Designing an antibody Fv against the PH domain of glycosyltransferase 52

The target is the PH domain of UDP-sugar-dependent glycosyltransferase 52 from Dictyostelium discoideum.

Target sequence (residues cited without a prefix): DYVLENYLYKKGDFFWKKYWFVLTPDSISWYKSSILKETHYPNGTILLSKIVTVDKLDPEETGKPFCLQIMTNTSIHLIQLDTEPQLEHWYHEINRMQK

Starting Fv (heavy chain H: and light chain L:, each numbered sequentially): VH: QITLKESGPTLVKPTQTLTLTCTVSGFSPFADFVNWIRQPPGKALEWLGVIPNKNIARYNAAFMSRLTITKDNSKNQVVLTMNNMDPVDTATYYCARVTIIGNRVIISYWGQGTLVTVSS VL: DIQMTQSPSSLSASVGDRVTITCKASQDIDKNLAWYQQKPGKAPKLLIYDASKRYTGVPDRFSGSGYGTDFTFTISSLQPEDIATYFCQQRDLFPRTFGQGTKLEIK

Structure prediction before any mutation:
């Protein structure tokens, strides 16, 4: 049912926070932990149909490597992956599925 | 304080290309999306497009075929180009930046606007 | 595109009056609506975002409410400096679309 999942960092109001992210063909959702995924509503959800752009950011833009910016009709989400290959994999899969 | 200023010609002949430049002070490259919006005399505002902190702009489909928005971060400038101008394109053209509150993207700061008249 | 229908198109009121302006969306936009004030010859200013939240520095007399398709903007006690055109803008979908505006005058 899901395509990718892992712990990733997401920018909050002031700090980056770690969440369990789940990519499905319909959405990107995040939970406080992988255990909570099965029993709780997600802390947040981005519907792929609402994504306007997905951009890889240069490190000088965020001060951190391996960042994605996801812009929806109403909001912006900043996410950091652990490695360049992981960034490329998530970037590719998100773009592939929102078609 | 963030300010925006539109500059460019105020009179354009039909079929000519309009180029307007928006100069943004206090610009933050990853937080500042710049919109172009116009207001024909006596009519509602029309959203033309937005360019986020990356170079890929989004356009209103009604104008997409003749509209280009580009960004030059080294000069803190955003440039609107609109081809094949027609008298119905006479309007005050605004650039406007967003404010991000939490993760919400809100158009918040507008330039003064520049009136562009399209006539022979 | 989402059509925004604003009413009334113009309004005259006295200083101290309560003023109400409405905005109706052609489809559900949740709370994704903003209100702007535009004085003659000046750039628009943001007053309300997310239907009901006042932007920084906006006086308490300005307020908004609504959800879905029906939205209301209120000035609780009209001041002389509130002469302007007021308009709503939806941010639920691209292209962003705007109400035609309400021209507010003092009697």
């Amino acid at each position: 049912d899901y395509v990718l999942e892992n712990y990733l960092y997401k920018k909050g109001d002031f700090f980056w926070k770690k969440y369990w992210f789940v990519l499905t063909p319909d959405s990107i959702s995040w939970y406080k932990s992988s255990i909570l995924k099965e029993t709780h509503y997600p802390n947040g959800t981005i519907l792929l149909s609402k994504i306007v752009t997905v951009d890889k950011l240069d490190p000088e833009e965020t001060g951190k490597p391996f960042c994605l910016q996801i812009m929806t009709n109403t909001s912006i989400h900043l996410i950091q992956l652990d490695t360049e290959p992981q960034l490329e994999h998530w970037y590719h899969e998100i773009n592939r599925m929102q078609k | 304080q963030i300010t925006l200023k539109e500059s460019g010609p105020t009179l354009v002949k039909p079929t000519q290309t309009l180029t307007l430049t928006c100069t943004v002070s206090g610009f933050s490259p990853f937080a500042d999306f710049v919109n172009w919006i116009r207001q024909p005399p006596g009519k509602a505002l029309e959203w033309l497009g937005v360019i986020p902190n990356k170079n890929i702009a989004r356009y209103n489909a009604a104008f997409m075929s003749r509209l280009t928005i580009t960004k030059d971060n080294s000069k803190n400038q955003v440039v609107l180009t609109m081809n094949n101008m027609d008298p119905v394109d006479t309007a005050t053209y605004y650039c406007a930046r967003v404010t991000i509150i939490g993760n919400r993207v809100i158009i918040s700061y507008w330039g003064q606007g520049t009136l562009v008249t399209v006539s022979s | 595109d989402i059509q925004m229908t604003q009413s009334p198109s113009s309004l005259s009121a006295s200083v101290g009056d309560r003023v109400t302006i409405t905005c109706k969306a052609s489809q559900d936009i949740d709370k994704n609506l903003a209100w702007y004030q535009q004085k003659p010859g000046k750039a628009p200013k943001l007053l309300i975002y997310d239907a009901s939240k006042r932007y920084t520095g906006v006086p308490d007399r300005f307020s908004g409410s609504g959800y879905g398709t029906d939205f209301t903007f209120t000035i609780s006690s009209l001041q002389p400096e509130d002469i302007a055109t007021y308009f709503c803008q939806q941010r639920d979908l691209f292209p962003r679309t705007f109400g035609q505006g309400t021209k507010l005058e003092i009697k």

The structures and binding effects described here, however plausible, are computed predictions rather than measurements.

1. Glutamate in place of H:Lys54, in CDR-H2, is predicted to destabilize the complex. The substitution reverses a charge, but neither this variant nor the starting design can be placed reliably on the target, so contacts cannot explain the loss. The starting design remains the running best.

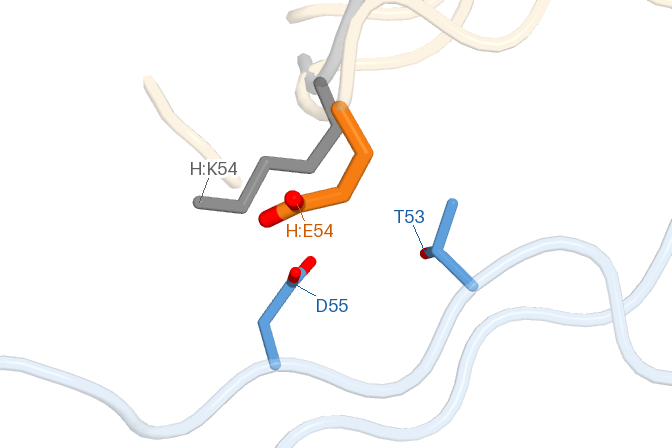
Glutamate (orange) in place of H:Lys54 (gray), with target Thr53 and Asp55 (blue) and the old binder laid onto the new pose. Each close-up shows one of several predicted models, with close polar atoms joined by dashes; the text follows the consensus of the predictions, so the two can differ.

2. The binder with aspartate in place of H:Asn103, in CDR-H3, is predicted to outbind the running best. A well-defined complex now emerges: H:Asp103 forms a salt bridge with Lys10, rests against His77 and makes a backbone-to-backbone hydrogen bond with Ile76. Aspartate has nearly the shape of asparagine, so its negative charge is probably what anchors the loop. The substitution is kept.

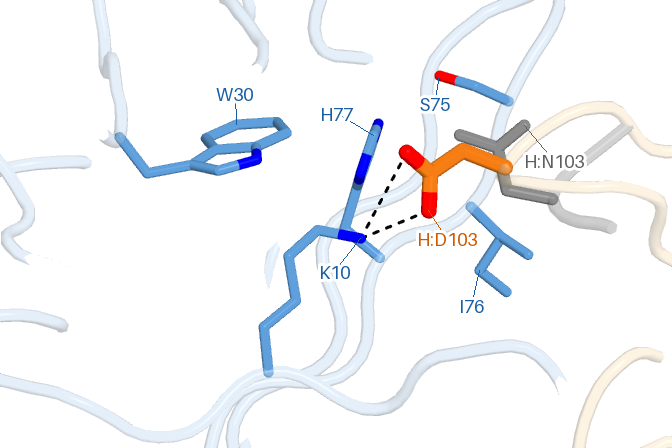
Aspartate in place of H:Asn103, with target Lys10, Trp30, Ser75, Ile76 and His77.

3. The bottom line on tyrosine in place of H:Phe33, methionine in place of H:Pro52 and phenylalanine in place of H:Asn55 is much poorer predicted binding. Beforehand, H:Phe33 in CDR-H1 lies against Ile76, while in CDR-H2, H:Pro52 grazes Gln69 and Met71 and H:Asn55 has no consistent partner. Afterwards no reliable binding mode remains. All three side chains grow, so crowding is possible, but none can be singled out. All are discarded.

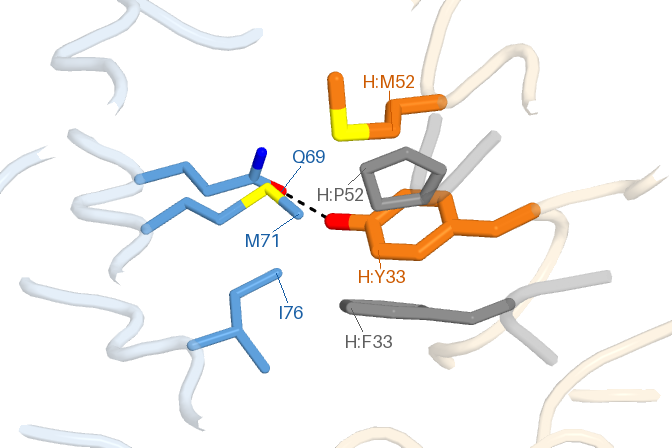
Tyrosine in place of H:Phe33 and methionine in place of H:Pro52, with target Gln69, Met71 and Ile76.

4. Isoleucine in place of H:Val105, in CDR-H3, is worth a look because it improves predicted binding. Valine touches Ser75 and Ile76. Isoleucine keeps both, reaches Met71 and Thr74, and pairs its backbone with that of Thr74. The extra carbon plausibly fills space beside the hydrophobic Met71 and Ile76. This variant becomes the running best.

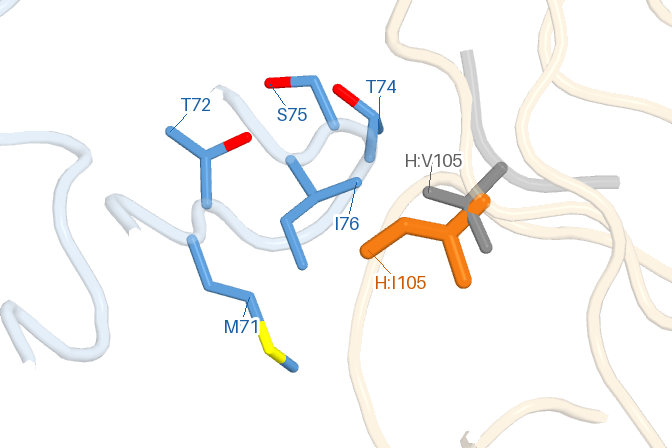
Isoleucine in place of H:Val105, with target Met71, Thr74, Ser75 and Ile76.

5. With lysine in place of L:Leu93, in CDR-L3, binding is expected to be comparable. Leucine only brushes Asn73, and lysine brings its positive charge near Lys50. Any repulsion seems to cost little, perhaps because a flexible side chain at the rim can turn toward water. Leucine stays.

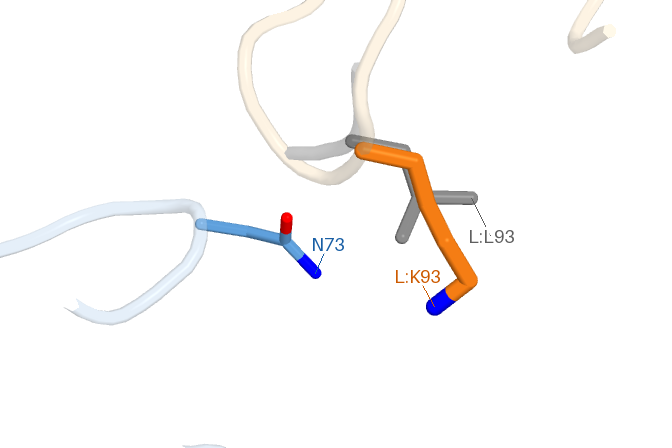
Lysine in place of L:Leu93, with target Asn73.

6. Evaluated with isoleucine in place of L:Phe94, in CDR-L3, the binder is predicted to bind more weakly than the running best. The ring lies against Met71 and Asn73, whereas isoleucine meets Val52. Elsewhere, H:Lys54 gains contacts with Asp55, Lys56 and Leu57, but H:Ile56 leaves Asp55 and H:Gly102 loses its backbone hydrogen bond to Asp13. These scattered changes suggest that the broad ring helps seat the whole Fv. Phenylalanine is retained.

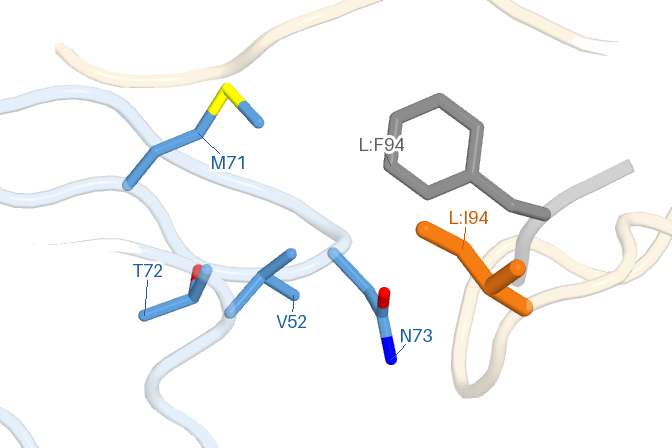
Isoleucine in place of L:Phe94, with target Val52, Met71, Thr72 and Asn73.

7. Glycine in place of H:Pro52, asparagine in place of H:Asp103 and glycine in place of H:Arg104 are together predicted to destabilize the complex severely. In the running best, the proline sits against Met71, the aspartate pairs with Lys10 and the arginine skims Thr74 and Ser75. The variant has no dependable placement. Removing the charge gained in variant 2 is a likely cause, though the glycines may also loosen their loops. None is kept.

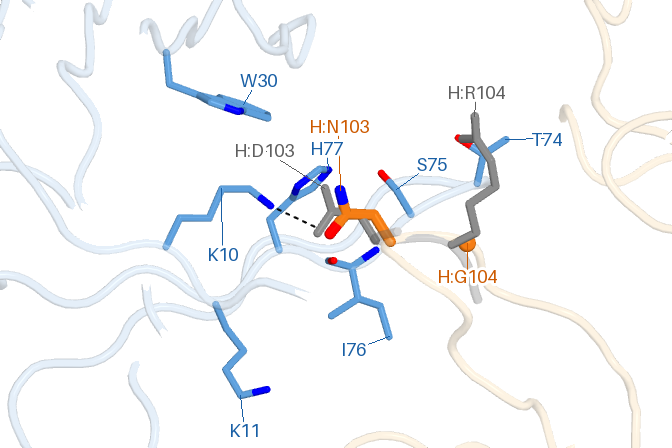
Asparagine in place of H:Asp103 and glycine in place of H:Arg104, with target Lys10, Thr74, Ser75, Ile76 and His77.

8. The binder with methionine in place of H:Ile101, leucine in place of H:Ile105 and tyrosine in place of L:Phe94 is predicted to underperform the running best by a wide margin. H:Ile101, in CDR-H3, only grazes Asp13, but H:Ile105 and L:Phe94 both bear on Met71 and the loop that follows it. The variant yields no trustworthy complex, so contacts cannot show which change does the harm. The set is dropped.

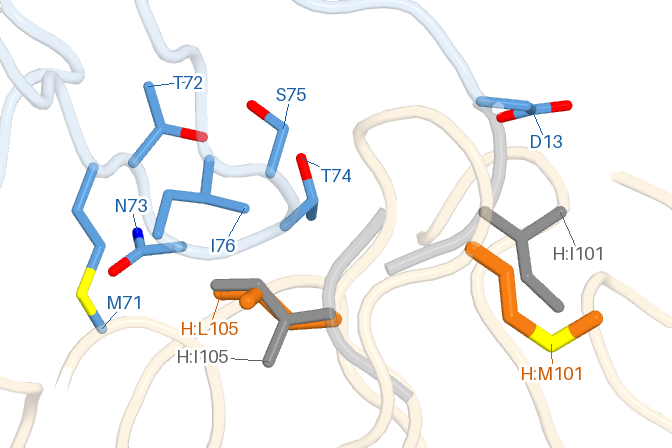
Leucine in place of H:Ile105 and methionine in place of H:Ile101, with target Asp13 and Met71 through Ile76.

9. The bottom line on leucine in place of H:Ile105, now alone, is essentially unaffected predicted binding. Leucine gives up Met71 but keeps Thr74, Ser75, Ile76 and the backbone pairing, while L:Phe94 gains a backbone hydrogen bond to Asn73. Either isomer appears to fit, so the loss in variant 8 probably comes from the other substitutions or from the combination. Isoleucine stays.

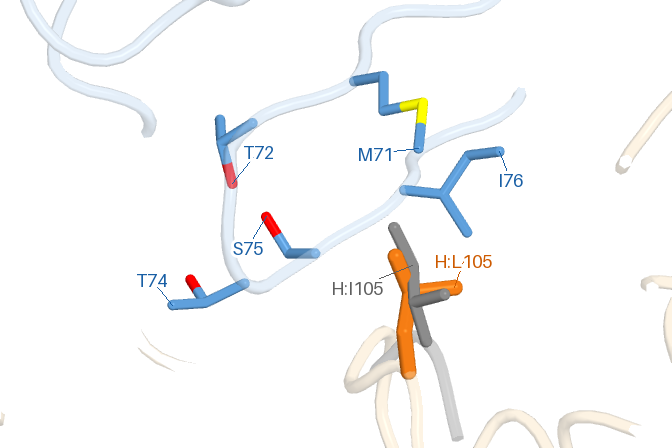
Leucine in place of H:Ile105, with target Met71, Thr74, Ser75 and Ile76.

10. Threonine in place of H:Pro52, asparagine in place of H:Lys54 and valine in place of L:Phe94 are worth a look because together they greatly impair predicted binding. In the running best, the proline and phenylalanine both contact Met71, and the lysine forms a salt bridge with Asp58. The variant no longer settles into a credible complex, possibly because packing and charge pairing are disturbed at once. It is set aside.

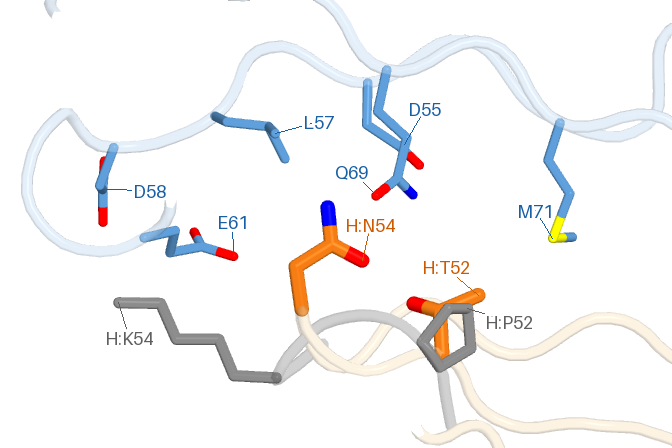
Asparagine in place of H:Lys54 and threonine in place of H:Pro52, with target Asp55, Asp58, Glu61, Gln69 and Met71.

11. With valine in place of H:Ala31 and tyrosine in place of both L:Asp92 and L:Arg96, binding is expected to be poorer. In CDR-H1, valine loses alanine's faint contact with Glu61. In CDR-L3, L:Tyr92 still brushes Asn73 and Thr74, and L:Tyr96 preserves the hydrogen bond to the Asn73 backbone. Such similar contacts do not explain the loss. The running best stands.

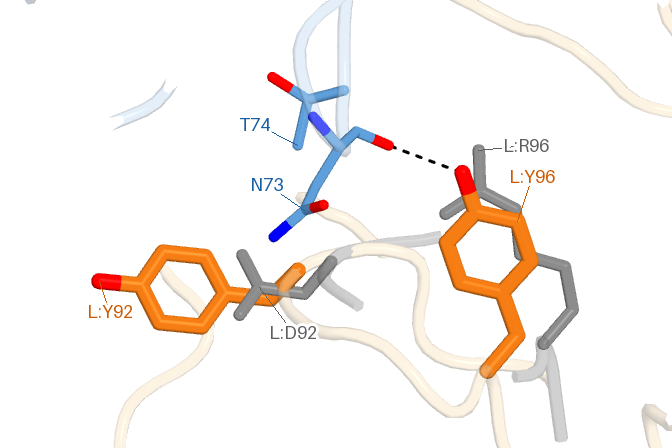
Tyrosine in place of both L:Asp92 and L:Arg96, with target Asn73 and Thr74.

12. Evaluated with arginine in place of H:Phe30, leucine in place of H:Phe33, asparagine in place of H:Arg104 and histidine in place of L:Arg96, the binder is predicted to bind more weakly. H:Phe30, in CDR-H1, lies against Lys11 and Leu78. Arginine keeps Lys11 and hydrogen-bonds to the backbones of Lys11 and Gly12, but loses Leu78. The other replacements keep their predecessors' contacts. Trading a hydrophobic ring for a positive charge beside a lysine may be the cost, though it is not tested alone. Nothing carries forward.

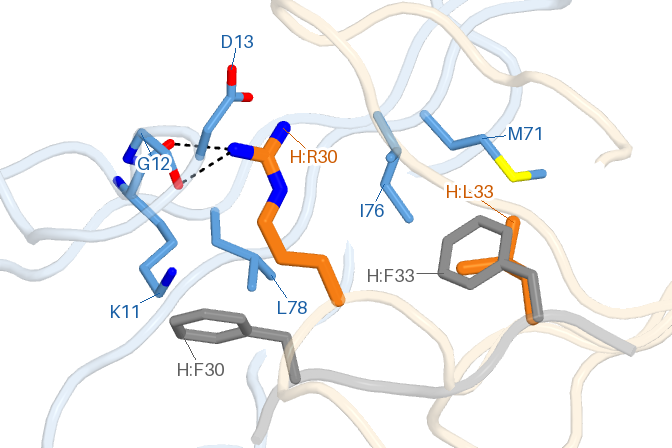
Arginine in place of H:Phe30 and leucine in place of H:Phe33, with target Lys11, Gly12, Ile76 and Leu78 and the old binder laid onto the new pose.

13. Serine in place of H:Gly102, in CDR-H3, is predicted to stabilize the complex. Glycine bonds to Asp13 through its backbone alone. Serine keeps that hydrogen bond and adds one from its side chain. A small hydroxyl donor suits a carboxylate, which probably accounts for the gain, and serine may also stiffen the loop. It is kept.

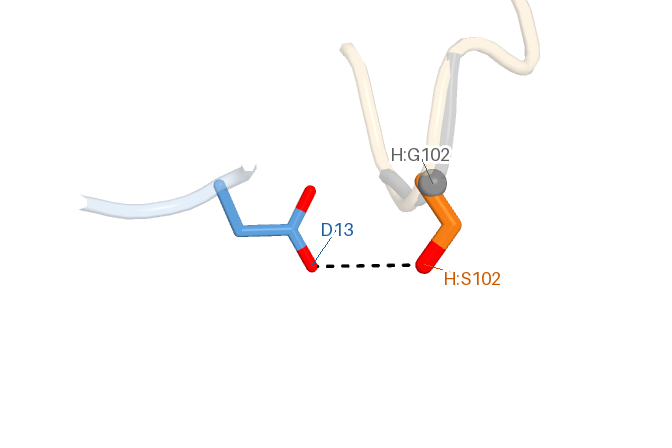
Serine in place of H:Gly102, with target Asp13.

14. The binder with tyrosine in place of L:Asn32, in CDR-L1, is predicted to outbind the running best. Asparagine scarcely reaches Thr74, whereas the larger ring rests against it, plausibly burying more of that target loop. Elsewhere, H:Asn53 gains a hydrogen bond to Gln69 as H:Phe33 loses contact with that residue. The tyrosine carries forward.

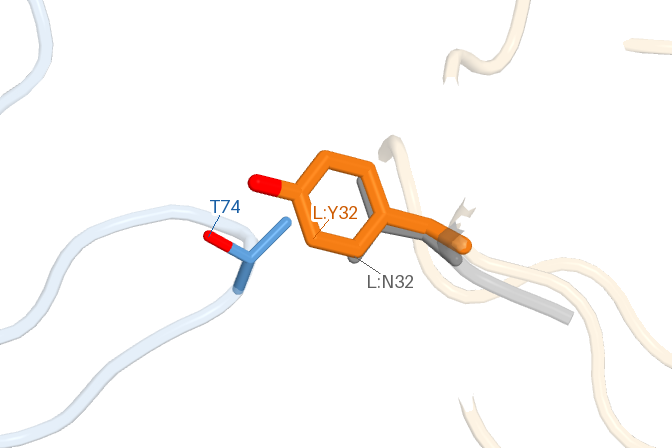
Tyrosine in place of L:Asn32, with target Thr74.

15. The bottom line on tyrosine in place of H:Phe30, arginine in place of H:Lys54, valine in place of H:Ile100 and leucine in place of L:Arg91 is improved predicted binding. H:Tyr30 keeps the ring against Lys11 and Leu78 and adds a hydrogen bond to the Gly12 backbone. H:Arg54 forms a salt bridge with Asp58, which the lysine by now only grazes. H:Val100 maintains contact with Ile76, while L:Leu91 gives up a hydrogen bond to the Thr74 backbone. Nearby, H:Phe33 regains Gln69 and H:Asn53 loses its bond to it. The new polar contacts may outweigh the losses, but the credit belongs to the set, and all four are kept.

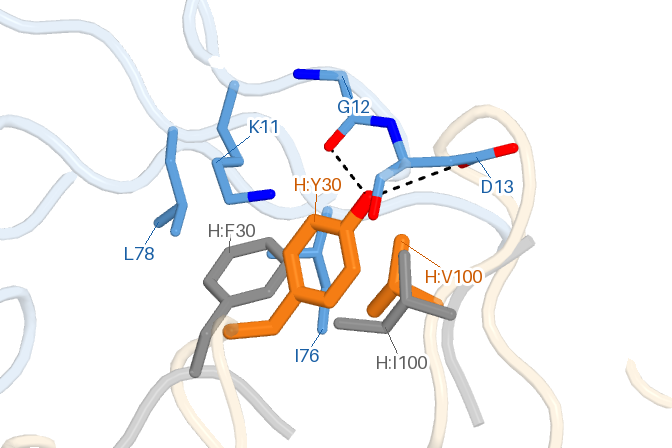
Tyrosine in place of H:Phe30 and valine in place of H:Ile100, with target Lys11, Gly12, Asp13, Ile76 and Leu78.

16. Tyrosine in place of H:Arg58, in CDR-H2, is worth a look because it hardly moves predicted binding. Arginine contacts Val52, and tyrosine covers both Val52 and Thr53 while the H:Asn53 bond to Gln69 returns. The added contacts bring no evident gain, perhaps because they only offset interactions lost with water. Arginine stays.

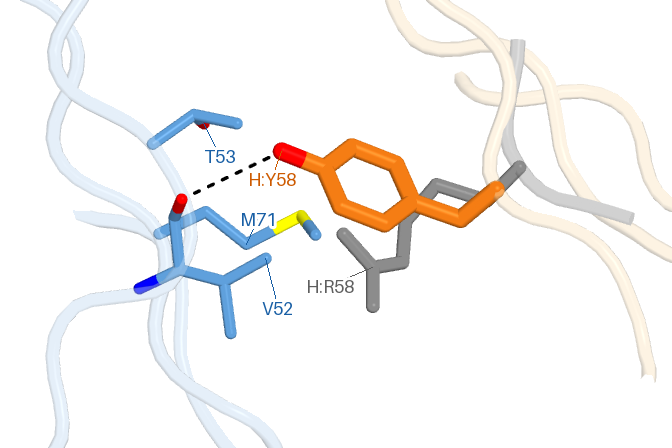
Tyrosine in place of H:Arg58, with target Val52, Thr53 and Met71.

17. With isoleucine in place of H:Phe33, serine in place of H:Arg104 and tyrosine in place of L:Asp92, binding is expected to be better. H:Ile33 keeps Met71 and Ile76 but releases Gln69, which now hydrogen-bonds to the H:Ala31 backbone. H:Ser104 loses arginine's hydrogen bond and close packing with Thr74, and L:Tyr92 remains at the fringe of Asn73 and Thr74. H:Pro52 gains Thr53, while L:Phe94 leaves Met71. Smaller heavy-chain side chains may let the loops settle more favorably, although no substitution is isolated. All three are kept.

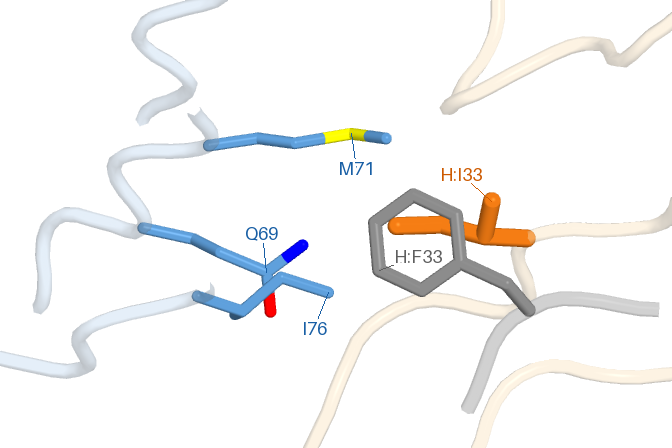
Isoleucine in place of H:Phe33, with target Gln69, Met71 and Ile76.

Variant 17 is the overall best, with a confidently modelled interface and far better predicted binding than the starting design.

Final Fv: VH: QITLKESGPTLVKPTQTLTLTCTVSGFSPYADIVNWIRQPPGKALEWLGVIPNRNIARYNAAFMSRLTITKDNSKNQVVLTMNNMDPVDTATYYCARVTVISDSIIISYWGQGTLVTVSS VL: DIQMTQSPSSLSASVGDRVTITCKASQDIDKYLAWYQQKPGKAPKLLIYDASKRYTGVPDRFSGSGYGTDFTFTISSLQPEDIATYFCQQLYLFPRTFGQGTKLEIK

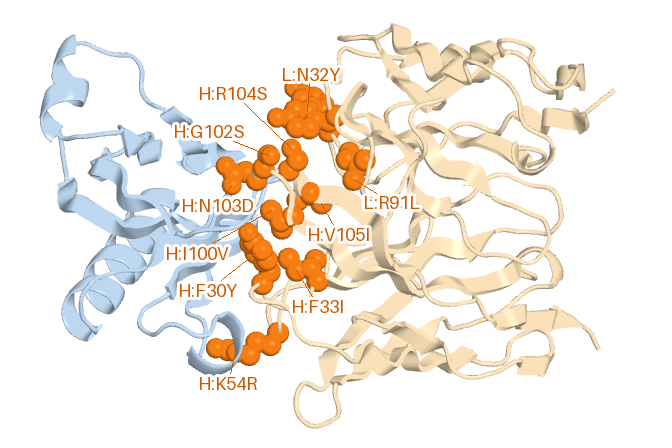
The final complex, with the target pale blue, the binder pale orange and side chains that differ from the start as orange spheres.

The predictions favor a binder that lays CDR-H3 along the target from Met71 to His77, pairing backbones at Thr74 and Ile76. Single substitutions support a negative charge at H:103 for Lys10, a small hydrogen-bond donor at H:102 for Asp13, and isoleucine or leucine over valine at H:105. They also support aromatic rings at L:32 and L:94, against Thr74 and Asn73 respectively.

On less direct evidence, the predictions favor an aromatic ring at H:30 over Lys11 and Leu78, and nonpolar side chains at H:33, H:52 and H:100 around Met71 and Ile76. The changes tried at L:93 and H:58 make little difference.

The predictions disfavor neutralizing H:Asp103, exchanging L:Phe94 for a branched aliphatic residue and, at least in the starting design, placing glutamate at H:54. Replacing H:Pro52 also looks risky: every variant that does so is predicted to bind far worse, although each carries other substitutions too.